# Designing a minibinder against arsenate reductase

The target, arsenate reductase from Actinomycetota, offers a mostly helical site where acidic side chains lie among alanines, a proline and other nonpolar groups. The chemical problem is to cover the nonpolar surface without stranding a carboxylate away from both water and a partner. All structures and binding effects here are model predictions, and experiments might show something different.

Target sequence: MTTNDEVTGPSWVPEACTLPTAQRPLRLAEFDDLFATMLVGQQRATPTRLRWQLAPAAEATARDLIGRESMCCSFFTFTLAPAGGNGVELEVQVPAGHIDVLDALAARAAAGMAA

Starting binder sequence: NNMTREEIREEVRVLRKRIRFFIRVYRKFKRAGDSEEIREVLRLLAKKIRKLIREYRKYKRMLQ

A model of the two together, with the target as the first chain:
Amino acid sequence: MTTNDEVTGPSWVPEACTLPTAQRPLRLAEFDDLFATMLVGQQRATPTRLRWQLAPAAEATARDLIGRESMCCSFFTFTLAPAGGNGVELEVQVPAGHIDVLDALAARAAAGMAA
Amino acid sequence: NNMTREEIREEVRVLRKRIRFFIRVYRKFKRAGDSEEIREVLRLLAKKIRKLIREYRKYKRMLQ
């Protein structure tokens, strides 16, 4: 079945994640929703660290999403912190072996902001 | 619970955008085909959309 790769692009979800295959398109859509509707800015702090500035309305959504993502993809370290203007900052860290995952996630975030 | 009316209005505005986003994703998969995998994706998307609509209605009621 090639539909997932063609519809959503190459998955940033590596095989180390335990998310069932049928749930992966929804998870990708949930991150794309966050990026398209609530993401204000993005900076790559280091090759293994990515920072997202999120609108104030995003806090509950981001907290729920990263909580669920952490349960299935334990190599992510997510940190939420307050940011200016009542917004929030979400930092994503990965081990060096998963830099390609972070690259793909950053590319999807950039695409979400451009849409 | 102690949200301002402006915060509630912003939640409603954002939820409306998110619902439209997931409906677009739903329609995209519906057009892609009719496989067991696609039907399961559609079921999960419908569940997500229904949850967002319930949240939207909740915040709308708070505005009265």

On the binder's first helix, Val14 rests against target Met38 and Ala57, while Arg18 forms a salt bridge with target Asp33 and a hydrogen bond to Thr61. Binder Phe21 and Phe22 cover the target helix from Ala29 to Ala36. On the second helix, binder Lys48 pairs with target Glu30. Every mutation below is in the binder.

## 1. E11Y, F21N and S35F

The E11Y, F21N, S35F candidate is assessed for binding and is predicted to bind far less strongly than the running best, here the starting design. No reliable bound arrangement emerges. Glu11 only grazes target Ala57, and loop residue Ser35 has no steady partner, whereas Phe21 covers target Asp32, Asp33 and Ala36. Exchanging that ring for a small amide may be costly, though the mutations cannot be separated.

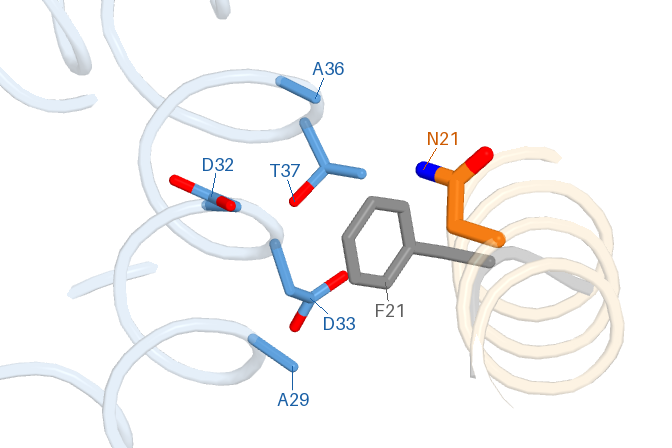
F21N beside target Asp32, Asp33 and Ala36, with the old side chain gray, the new one orange and target residues blue. The close-ups each come from a single predicted structure, whose polar contacts are dashed; the discussion ignores those that don't recur across predictions.

## 2. K28M

K28M is expected to weaken binding. Lys28, on the first helix, touches target Val7, and methionine reaches Glu6 as well. However, the binder shifts, gaining contact with target Gln23 and Leu26 while Val14 loses Met38 and Ala57. The losses seem to outweigh the gains.

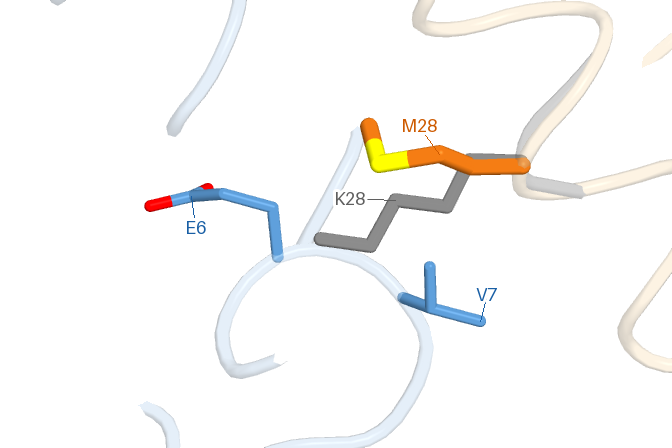
K28M near target Glu6 and Val7, with the old binder laid onto the new pose.

## 3. F22R, E40L and L44F

If F22R, E40L and L44F go ahead, the running best is predicted to remain much the better binder. The candidate cannot be placed with confidence. Arginine puts a charge where Phe22 covers target Ala29, Glu30 and Asp33, and a ring replaces Leu44 against target Gln23; Glu40 only brushes target Ala22. Nearby acids apparently do not guarantee that a cation helps.

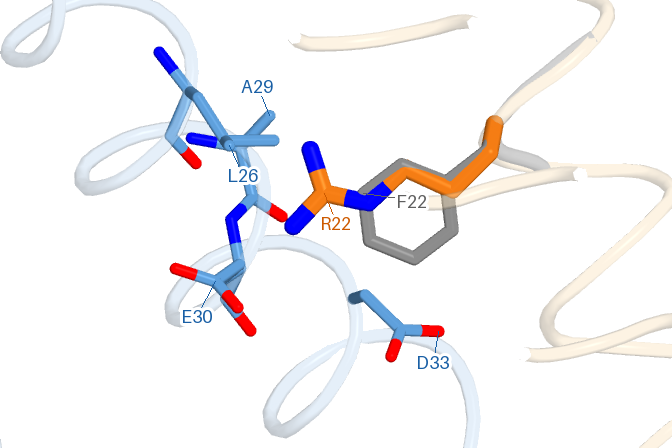
F22R laid onto the earlier pose, near target Ala29, Glu30 and Asp33.

## 4. F21G, F29E and L44F

The binder bearing F21G, F29E and L44F is modelled as sticking far worse than the running best, with no dependable pose. It gives up both Phe21 and Phe29, which lies against target Val7, Thr8 and Pro25. Lost nonpolar cover and glycine's tendency to loosen helices may both contribute.

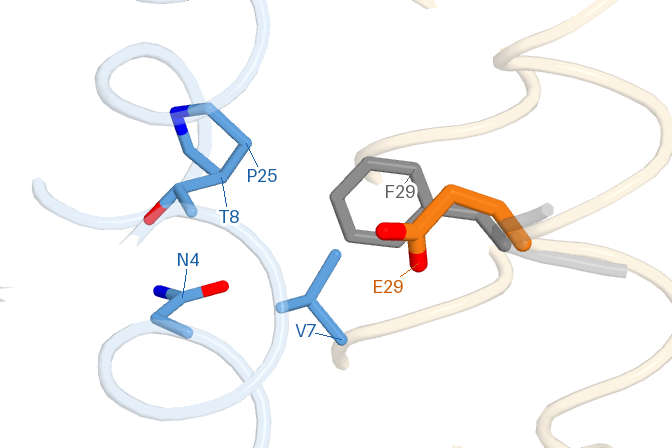
F29E laid onto the earlier pose, near target Val7, Thr8 and Pro25.

## 5. K58Y

The K58Y mutant is predicted to bind more avidly than the running best, and takes its place. Neither lysine nor tyrosine at this second-helix position steadily touches the target. Binder Ile38 gains contact with target Thr3, but the contacts do not clearly explain the improvement.

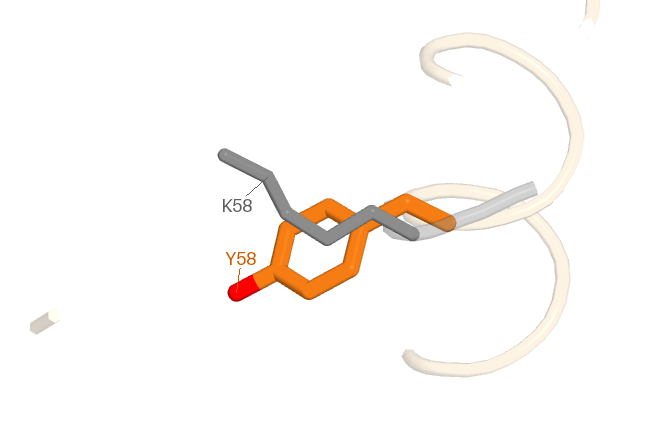
K58Y, with no target residue close enough to be drawn.

## 6. F21Y, I38M and L44G

Assessed for binding, the F21Y, I38M, L44G candidate is computed to be far weaker than the running best. Its placement is uncertain. Tyrosine adds a hydroxyl near target Asp32 and Asp33, methionine replaces the partner of target Thr3, and glycine removes the side chain facing Gln23. Any of these could matter.

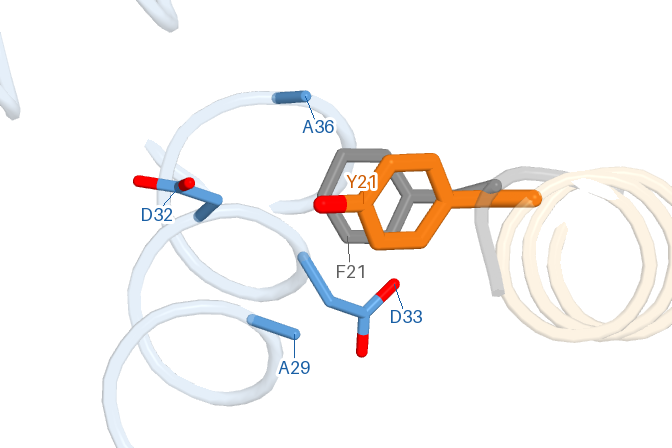
F21Y beside target Ala29, Asp32, Asp33 and Ala36.

## 7. K17R, F29Q and E37Y

Together, K17R, F29Q and E37Y are expected to weaken binding. Arg17, like lysine, only skims target Ala36 and Thr37. Gln29 merely grazes target Pro25, abandoning the ring's contacts with Asn4, Val7 and Thr8. On the second helix, Tyr37 trades a hydrogen bond to target Asn4 for packing against Thr21 and Ala22. That gain probably cannot compensate, since Val14 also loses its partners and Arg18 its hydrogen bond.

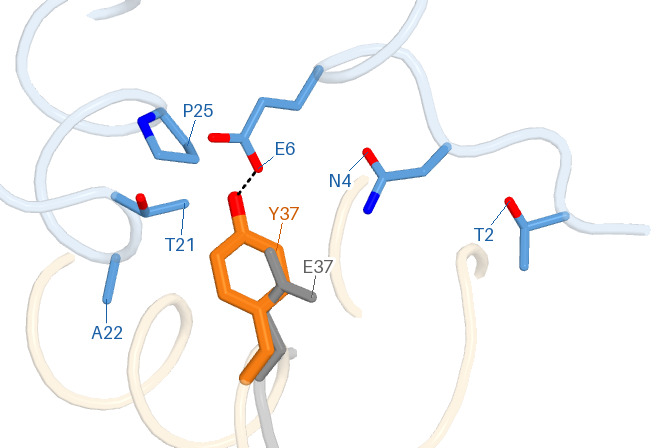
E37Y near target Asn4, Thr21 and Ala22.

## 8. F22I, L44Q and K48H

If F22I, L44Q and K48H are made, the running best stays far ahead in predicted binding. No convincing complex appears. Histidine, shorter and mostly neutral, is unlikely to maintain Lys48's salt bridge to target Glu30, and the other two mutations reduce nonpolar surface.

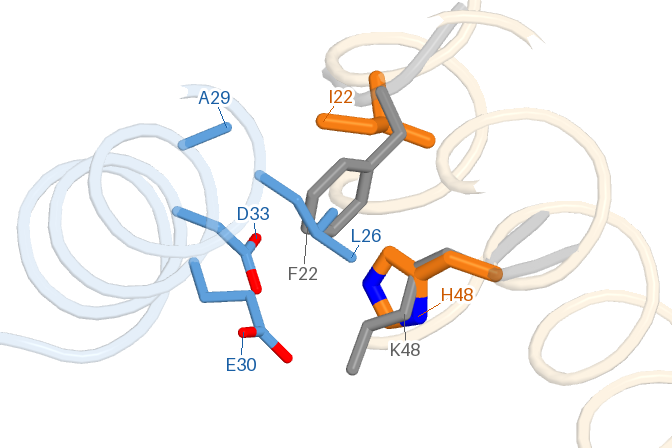
F22I and K48H laid onto the earlier pose, near target Leu26, Ala29, Glu30 and Asp33.

## 9. F21W

The binder bearing F21W is predicted to stick far worse than the running best. This single mutation is enough to leave the pose unresolved. Phenylalanine fits between target Ala29 and Ala36, alongside Asp32 and Asp33, so the larger indole may lack room.

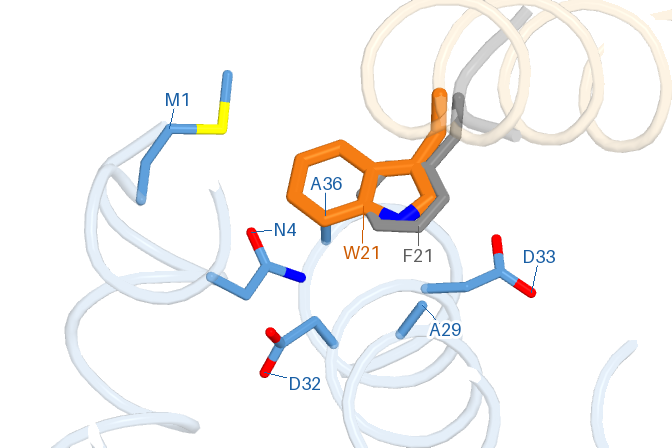
F21W beside target Ala29, Asp32, Asp33 and Ala36.

## 10. R18G, K28R and F29L

The R18G, K28R, F29L mutant should, by prediction, bind far less avidly than the running best. It has no trustworthy pose. Glycine cannot reproduce Arg18's bonds to target Asp33 and Thr61 or its packing against Thr37 and Met38. This is a plausible cause, although both other mutations alter partners of target Val7.

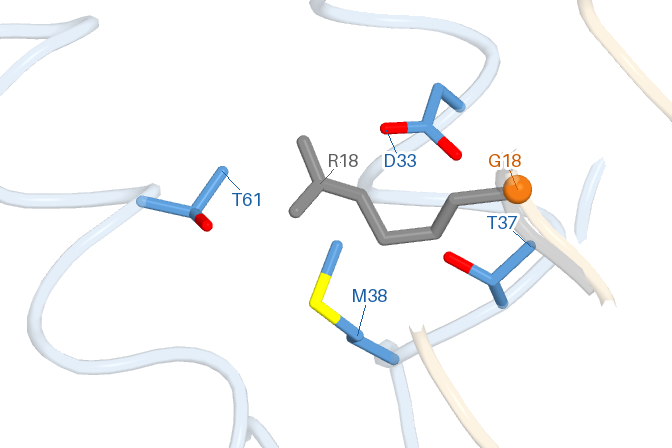
R18G laid onto the earlier pose, near target Asp33, Thr37, Met38 and Thr61.

## 11. K17R, F21I and E37K

When the K17R, F21I, E37K candidate is assessed, its modelled binding falls far below that of the running best. Its position on the target is unclear. Residue 17 is peripheral, isoleucine shrinks residue 21, and lysine reverses the charge of the residue bonded to target Asn4. This candidate alone cannot apportion the loss.

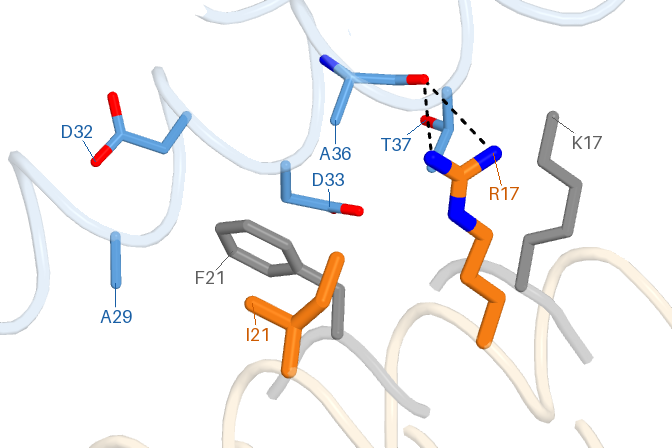
F21I and K17R near target Asp33, Ala36 and Thr37.

## 12. K28F, A32M and E37S

K28F, A32M and E37S are expected to weaken binding greatly, and no well-defined complex results. All three positions face the target's N-terminal stretch. Larger nonpolar side chains might crowd target Thr3 and Val7, while serine may be too short to reach Asn4.

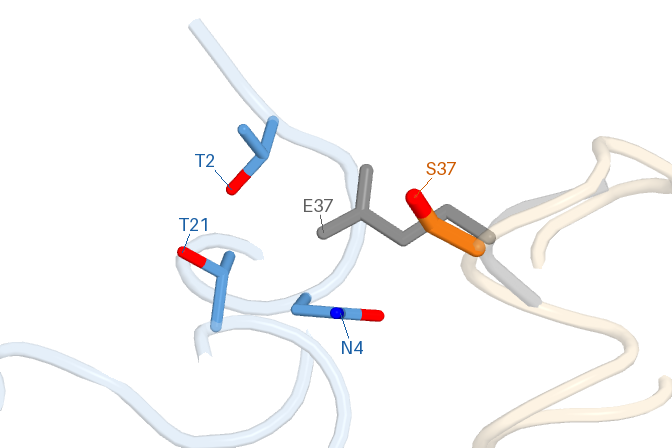
E37S laid onto the earlier pose, near target Thr2, Asn4 and Thr21.

## 13. R9E, E11Q and F29Y

If R9E, E11Q and F29Y go ahead, the running best is predicted to be outperformed, so all three are carried forward with K58Y. Residue 9 has no steady target contact before or after, and Gln11 rests on target Ala57 as glutamate does. Tyr29 keeps target Pro25 but releases Asn4, Val7 and Thr8. These contacts do not explain the gain, and no single mutation can claim it.

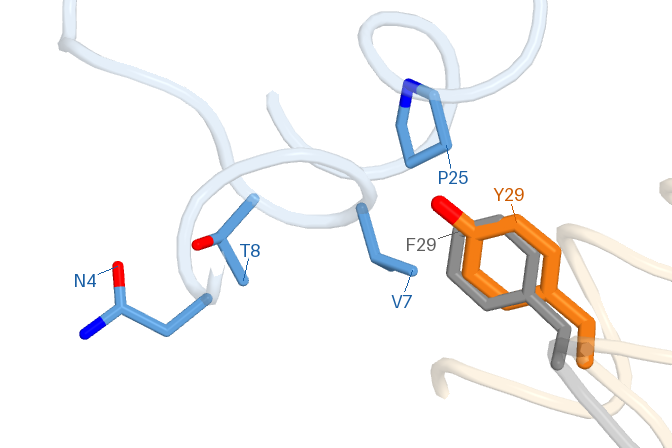
F29Y near target Asn4, Val7, Thr8 and Pro25.

## 14. V14F

The binder bearing V14F is computed to stick far worse than the running best. Yet Phe14 keeps target Met38 and Ala57 and adds Ala55, while binder Gln11 gains a hydrogen bond to the Ala57 backbone. The ring may fit with strain, but the contacts themselves do not account for the loss.

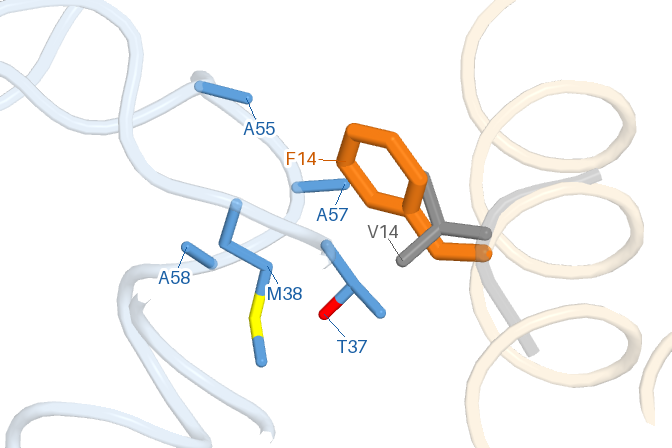
V14F near target Met38, Ala55 and Ala57.

## 15. V14L, F21N and F22R

The V14L, F21N, F22R mutant is expected to bind far less avidly than the running best, and cannot be reliably positioned. Both rings over target Ala29 and Asp33 give way to polar groups as residue 14 grows. Lost nonpolar packing is a likely contributor.

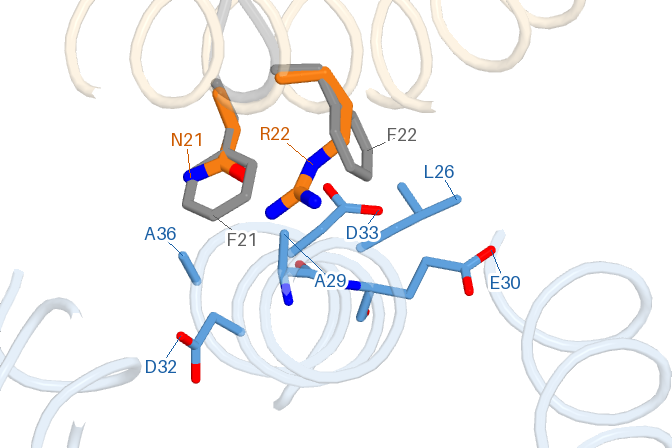
F22R and F21N laid onto the earlier pose, near target Ala29, Glu30, Asp33 and Ala36.

## 16. Q11M, V14P and F21R

The Q11M, V14P, F21R candidate is assessed next, and is predicted to bind less strongly than the running best. Residues 11 and 14 both leave target Ala57, perhaps because proline distorts the helix. Of phenylalanine's partners, Arg21 retains only target Ala36, forming no salt bridge with the neighboring aspartates. Binder Arg18 also loses target Thr61.

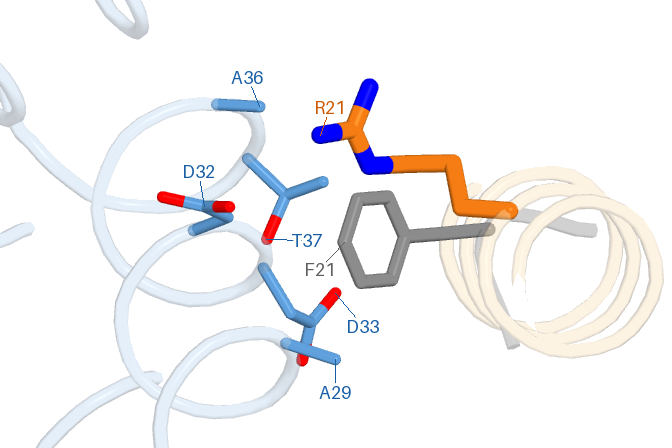
F21R beside target Asp32, Asp33 and Ala36.

## 17. F21I

F21I is expected to leave binding about as it is, and is not carried forward. Isoleucine only skims the surface that phenylalanine covers; Val14 loses target Met38, and Arg18 loses target Thr61. New contacts may compensate, including a hydrogen bond from binder Lys17 to the target Ala36 backbone. The loss in candidate 11 therefore probably involves K17R or E37K, alone or in combination with the other mutations.

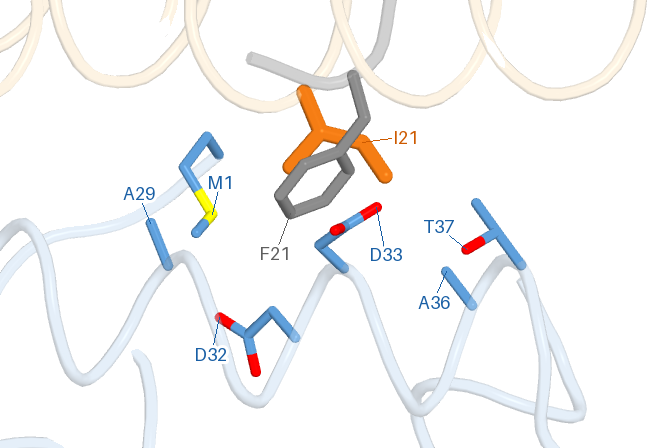
F21I beside target Ala29, Asp33, Ala36 and Thr37.

## What this target asks of a binder

The overall best is candidate 13, carrying R9E, E11Q, F29Y and K58Y. It is predicted to bind far better than the starting design, with a confidently modelled interface.

Final sequence: NNMTREEIEEQVRVLRKRIRFFIRVYRKYKRAGDSEEIREVLRLLAKKIRKLIREYRYYKRMLQ

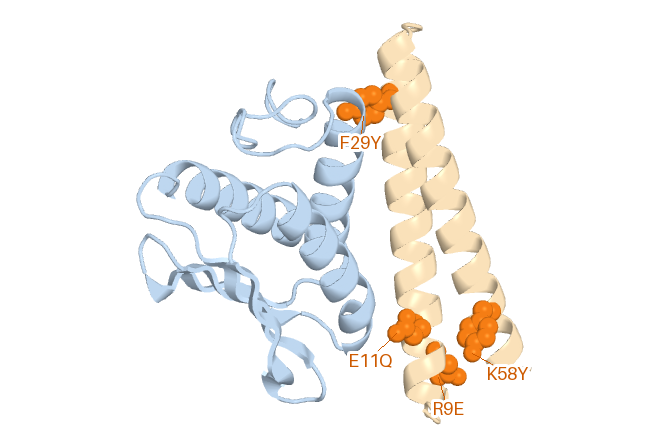
The final complex, with the target pale blue, the binder pale orange and side chains that differ from the start as orange spheres.

The predictions favor nonpolar packing flanked by long cations. Binder Phe21 and Phe22 cover the target helix around Ala29, while Arg18 and Lys48 pair with target Asp33 and Glu30. Compact Val14 suits target Met38 and Ala57, and an aromatic residue at 29 joins Val41 over target Pro25, with Leu44 against Gln23. Support for positions 18, 22, 29, 44 and 48, and for keeping Glu37, comes only from combined mutations, and Val41 is never varied.

The predictions disfavor methionine at 28, phenylalanine at 14 and tryptophan at 21, where the smaller isoleucine is tolerated. Candidates that put polar residues or glycine in place of the central rings also fare poorly. Added contacts alone are an unreliable guide to predicted binding, and positions away from the interface deserve attention too.